# Designing a nanobody against ribulose-phosphate 3-epimerase

This site on a bilaterian ribulose-phosphate 3-epimerase mixes aromatic rings and prolines with acidic side chains and polar loops. A binder must cover the nonpolar surface without leaving nearby polar groups buried and unpaired. All structures and binding effects described here were computed, and none was measured in a laboratory.

Target sequence: MASGCKIGPSILNSDLANLGAECLRMLDSGADYLHLDVMDGHFVPNITFGHPVVESLRKQLGQDPFFDMHMMVSRPEQWVKPMAVAGANQYTFHLEATENPGALIKDIRENGMKVGLAIKPGTTVEYLAPWANQIDMALVMTVEPGFGGQKFMEDMMPKAGANMIVSGSAIMRSDDPRAVINLLRNVCSEAAQKRSLDR

Starting nanobody (VHH): DVQLVESGGGLVQPGGSLRLSCAASGDVSRINIMGWYRQAPGKQRELVATIAPGDTTYYADSVKGRFTISRDNAKNTVYLQMNSLRPEDTAVYYCNAADVRAPGGPLDYWGQGTLVTVSS

Folding the sequences together gives this model.
């Protein structure tokens, strides 16, 4: 039985000029949520999109899809309200991007969103501990995309209690995204069961 | 670079108390998370307590209610007050500090450790 593992494809490697259709394809293939990667060119050396695109997606996709906003931005405090107004459900910010994670968590919740807390590949998972009981999700980024990146991140999931998995290019480039999503969900559920039994 | 020096370890009877100190020196202005880990013989190092910006704290379940982490920013020093000590608290205690906002990724700093022995 699945233990509540949720698969959220990252749309970063999709056709960003046809983002609505790409998101619909993932939802129709069984994705549990959409992982929307926001990059500002300062926190990371790339720019993707912001809240105007998110608002358009919400209008196109309706109210039911869950939007997880992965905010790879240098001033995550600045975008909380704009993303809430745009129709985001979860605001996932980087621990490395703020001096006051506690205040940011409070602001996100006051704006009606769930809270995710992300760390870069080099950030020790234990640094999430002070906020672990205040967040809804922990996102632990893989060290490198494409490097035998089939290791599901099972070594990192249990410390954060996370049941949400982000997968990018494997799902988006597949001829059968449903099969990939189902495989990832099954692997996640098996890893969670093993860890529960090894306690 | 940041240097961490722990002190305050020693031998104590069960039920006793010790206060560990960790003094940070060097380029400490970038340090924002500090904490204590411990490693008992034959076991893996485990997180004991953390103090983060806004004095947000975390305690492992095994020490909650008995241990208190605090800091003095003027002295760049973090303390671990350990009360009601038990033999299973016997371990080398390590201070940890992190610059989680470092441009090339987080930088971790570790002290050399201080031994705490709780013997009956």

Numbering is sequential along each chain, with no antibody scheme applied. Each variant was made from the incumbent, the best design up to that point, and compared with it.

## 1. T56I and R101K

With T56I and R101K, the nanobody was predicted to bind far worse. In CDR2, Thr56 had rested on target Pro130. In CDR3, Arg101 had formed a salt bridge with target Glu99, hydrogen-bonded to the Glu96 backbone and lain against Thr98. Lysine keeps the charge but has less reach and fewer hydrogen-bond donors. The variant could not be placed reliably, and either substitution may have been responsible.

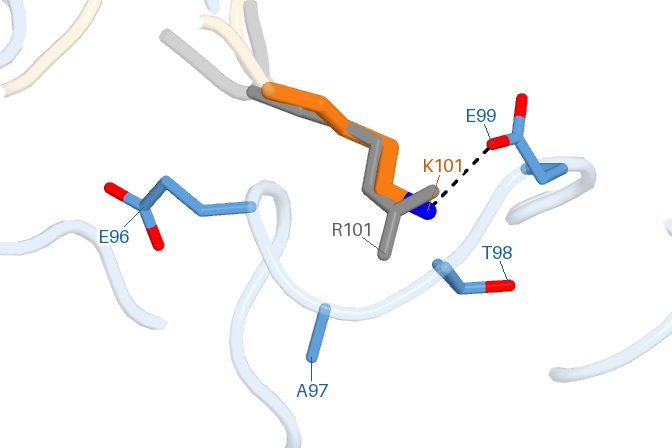
R101K near target Glu96, Thr98 and Glu99, with the old side chain gray, the new one orange and target residues blue. Only one of the repeated predictions is pictured each time, with dashes for its possible hydrogen bonds; only those that persist from model to model count as bonds in the text.

## 2. I33V

The predicted effect of I33V was strongly negative. Ile33, in CDR1, had touched target Tyr127 and Trp131. Valine is one carbon smaller and perhaps could not span both rings, although no dependable complex emerged to show this.

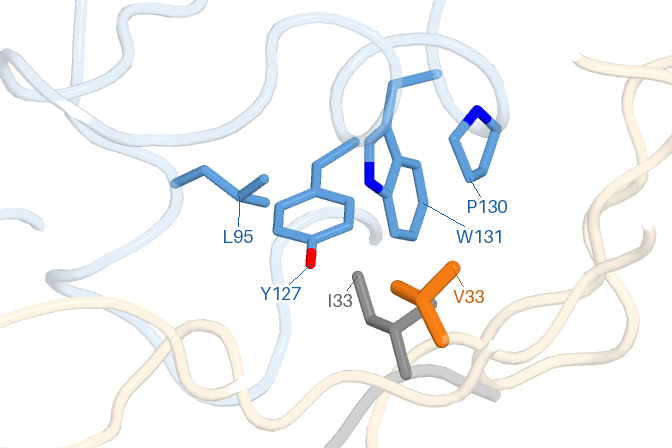
I33V beside target Tyr127 and Trp131.

## 3. Y58R

Y58R was predicted to bind much worse. The CDR2 residue Tyr58 had packed against target Ala129, whose methyl group probably suits a flat ring better than a flexible, charged chain. The variant's binding mode was uncertain.

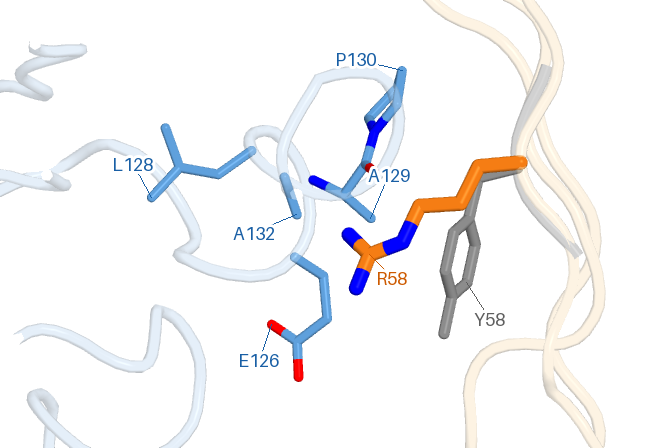
Y58R near target Ala129 and Pro130, with the variant overlaid on the earlier pose.

## 4. Y58I

Y58I also had a large negative predicted effect. Isoleucine offered a nonpolar partner for target Ala129, yet the complex remained ill-defined. Hydrophobicity alone apparently did not replace tyrosine's shape and reach.

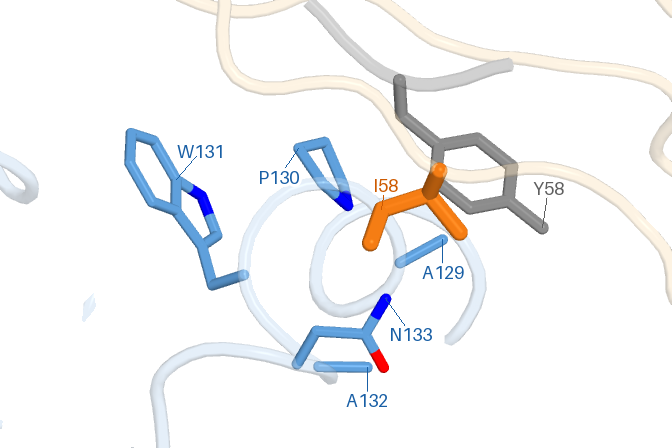
Y58I near target Ala129, Pro130 and Trp131.

## 5. T50Y and A52M

Together, T50Y and A52M were predicted to bind far worse. Both original CDR2 residues had contacted target Pro130, and Ala52 had also met Trp131. The bulkier pair may have crowded this close fit, but there was no trustworthy pose, and neither was tested alone.

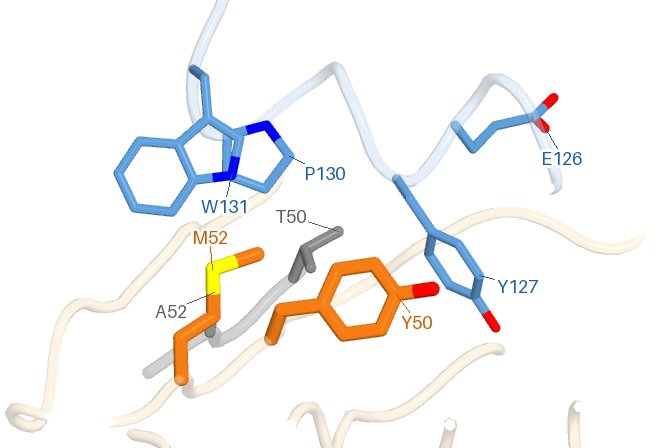
T50Y and A52M around target Pro130 and Trp131.

## 6. T56I and Y58I

For T56I with Y58I, the predicted effect was sharply negative. Isoleucines replaced the CDR2 side chains that had touched target Pro130 and Ala129, and no clear arrangement resulted. Y58I had been costly by itself, so the role of T56I remained unknown.

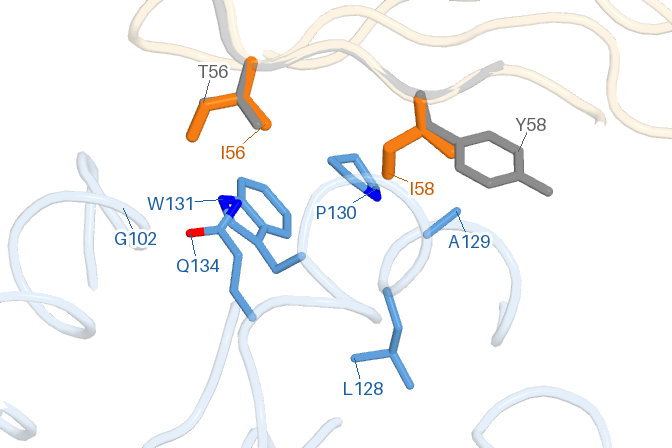
T56I and Y58I near target Ala129, Pro130 and Trp131, superimposed on the earlier pose.

## 7. Y58V

Y58V was predicted to bind much worse. The short valine took the place of the ring against target Ala129, leaving the docking uncertain. Arginine, isoleucine and valine had all fared poorly, suggesting that some feature of tyrosine, plausibly its ring, mattered here.

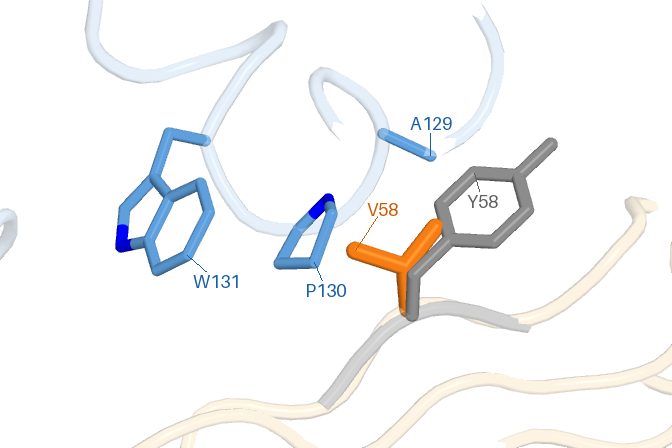
Y58V beside target Ala129 and Pro130, laid onto the earlier pose.

## 8. N96L and A98G

The combination of N96L and A98G had a strongly negative predicted effect. In CDR3, Asn96 had hydrogen-bonded to target Tyr127, and both it and Ala98 had packed against that residue. Leucine's side chain cannot make that bond, and glycine lacks alanine's methyl group. Either loss could explain why no convincing complex formed.

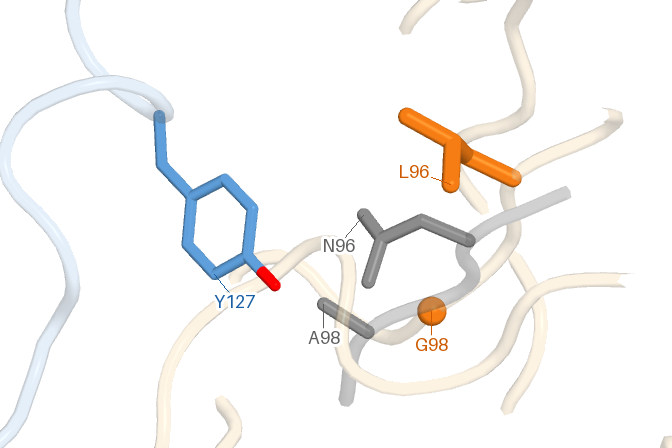
N96L and A98G around target Tyr127.

## 9. P106L

P106L was predicted to bind far better and became the incumbent. In CDR3, Pro106 had touched only target Thr123, whereas Leu106 reached Tyr127 as well. Meanwhile, binder Asp108 lost its hydrogen bond to target Thr124 and its packing on Tyr127. Nonpolar cover for the tyrosine presumably outweighed those losses, although removing proline may also have relaxed the loop.

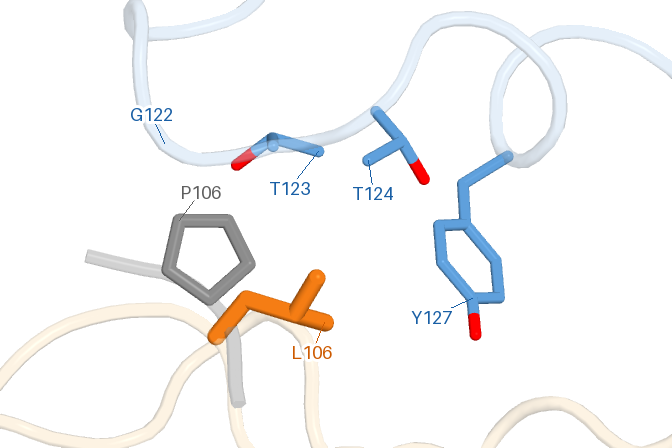
P106L beside target Thr123 and Tyr127.

## 10. I33F and G54E

Adding I33F and G54E had a positive predicted effect, and both were carried forward with Leu106. Phe33 kept isoleucine's target partners, Tyr127 and Trp131, but offered them an aromatic ring. Gly54 in CDR2 had made no lasting contact. Glu54 lay against target Asn100 and Gly102 and hydrogen-bonded to the backbone of Gly102 and Ala103. Such backbone NH groups near the start of a helix are natural partners for a carboxylate.

Elsewhere, binder Thr56 gained contact with target Trp131, and Tyr58 with Pro130. Binder Tyr37 left target Glu126, Thr50 left Pro130, and Asp108 lost its hydrogen bond to Tyr127. The benefit could not be assigned to either substitution alone.

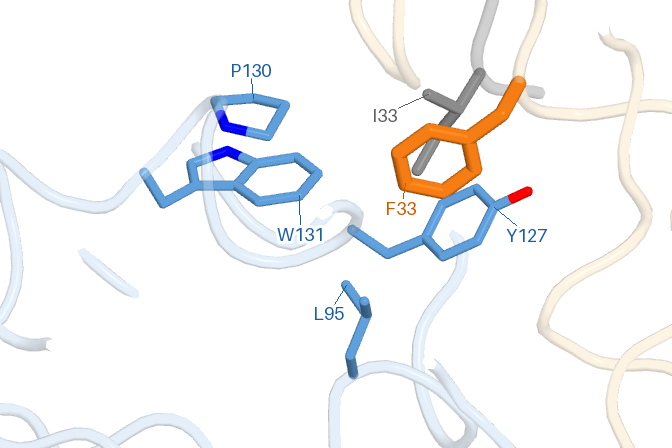
I33F beside target Tyr127 and Trp131.

## 11. F33G and P53Y

The variant carrying F33G and P53Y was predicted to bind far worse. Glycine removed the side chain facing target Tyr127 and Trp131, while tyrosine added bulk where CDR2's Pro53 had met target Pro101 and Trp131. Without a credible pose, a cavity and a clash both remained possible explanations.

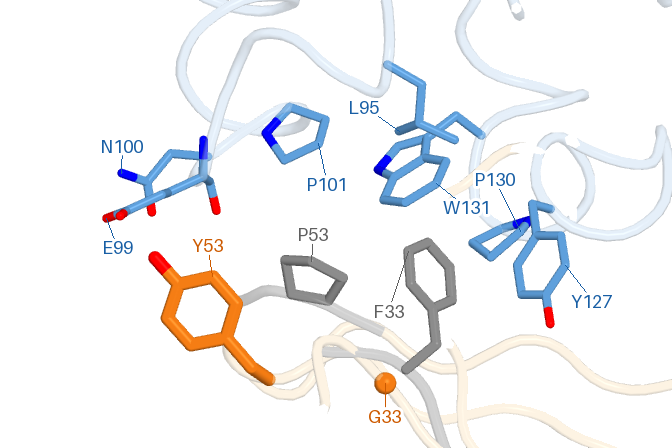
F33G and P53Y near target Pro101, Tyr127 and Trp131, overlaid on the earlier pose.

## 12. E54G and L106P

E54G and L106P, both reversions, had a large negative predicted effect. Gly54 lost glutamate's backbone hydrogen bonds and made no persistent contact. Pro106 touched target Gly122 and Thr123 but not Tyr127, although binder Asp108 regained its hydrogen bond to that tyrosine. The result agreed with the earlier gain from Leu106 but did not isolate Glu54's contribution.

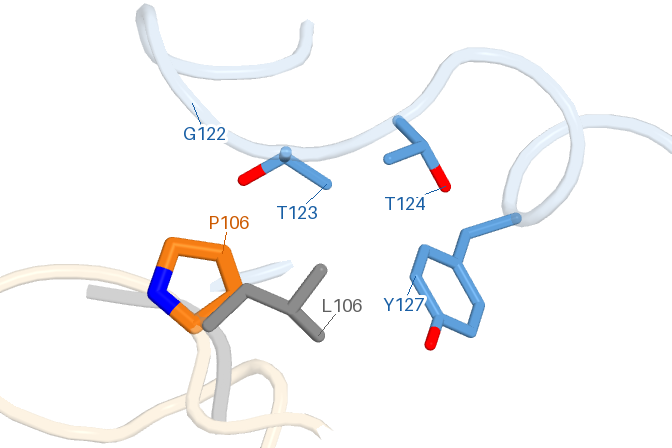
L106P beside target Gly122, Thr123 and Tyr127.

## 13. F33Y and V100T

With F33Y and V100T, the design was predicted to bind much worse. Each introduced a hydroxyl at a nonpolar contact: Phe33 had faced target Tyr127 and Trp131, and CDR3's Val100 had faced Tyr127. Burying either hydroxyl unpaired could be costly, but the modelled complex was too uncertain to confirm this.

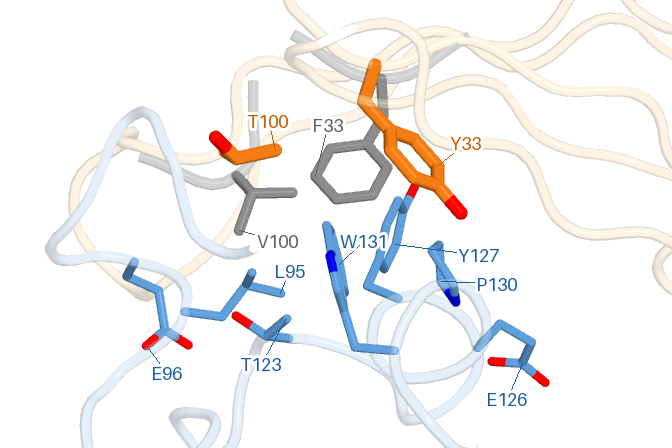
F33Y and V100T near target Tyr127 and Trp131, superimposed on the earlier pose.

## 14. R101P

The predicted effect of R101P was strongly negative. Proline could reproduce neither arginine's salt bridge to target Glu99 nor its hydrogen bond to the Glu96 backbone, and it may have distorted CDR3. The variant found no well-defined position on the target.

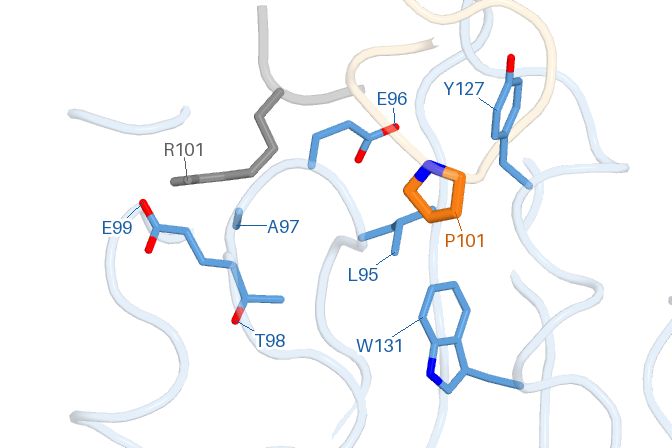
R101P near target Glu96, Thr98 and Glu99, laid onto the earlier pose.

## 15. V100L

V100L was predicted to bind about as well as the incumbent, which was retained. Leu100 preserved valine's contact with target Tyr127 and also reached Leu95 and Thr123. The position evidently had room, but the contacts did not explain why wider packing brought no gain.

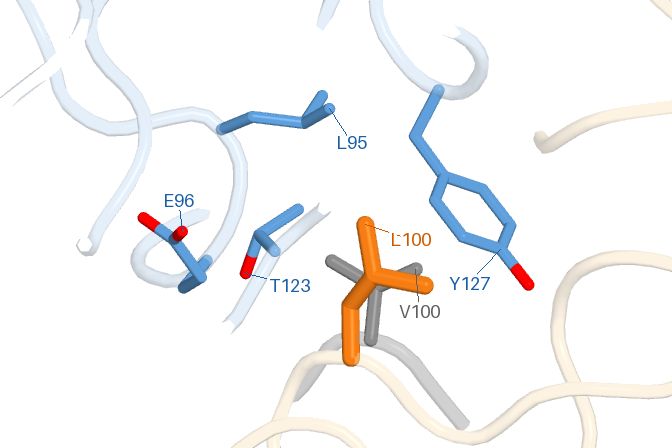
V100L among target Leu95, Thr123 and Tyr127.

## The final design

The best design, variant 10, carried I33F, G54E and P106L. It had a confidently modelled interface and was predicted to bind far better than the starting nanobody.

Final sequence: DVQLVESGGGLVQPGGSLRLSCAASGDVSRINFMGWYRQAPGKQRELVATIAPEDTTYYADSVKGRFTISRDNAKNTVYLQMNSLRPEDTAVYYCNAADVRAPGGLLDYWGQGTLVTVSS

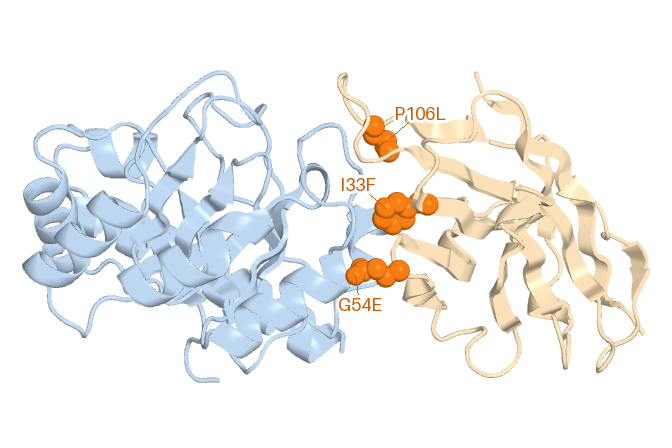
The final complex, with the target pale blue, the binder pale orange and the side chains from I33F, G54E and P106L as orange spheres.

## What this target wants

The predictions favored nonpolar cover around target Tyr127 and Trp131. Leucine at binder position 106 had the clearest support, alongside phenylalanine at 33 and valine or leucine at 100. They also favored keeping the binder's Tyr58 against target Ala129 and Pro130, and its Arg101 beside target Glu96 and Glu99. Binder Glu54 supplied backbone hydrogen bonds, though its predicted benefit appeared only together with Phe33.

The predictions argued against shrinking binder residue 33, putting arginine or branched aliphatic residues at 58, and using proline at 101 or 106. Less directly, paired substitutions favored keeping the Asn96 hydrogen bond and Ala98 packing on target Tyr127, leaving positions 50, 52 and 53 compact, and avoiding hydroxyls at 33 and 100.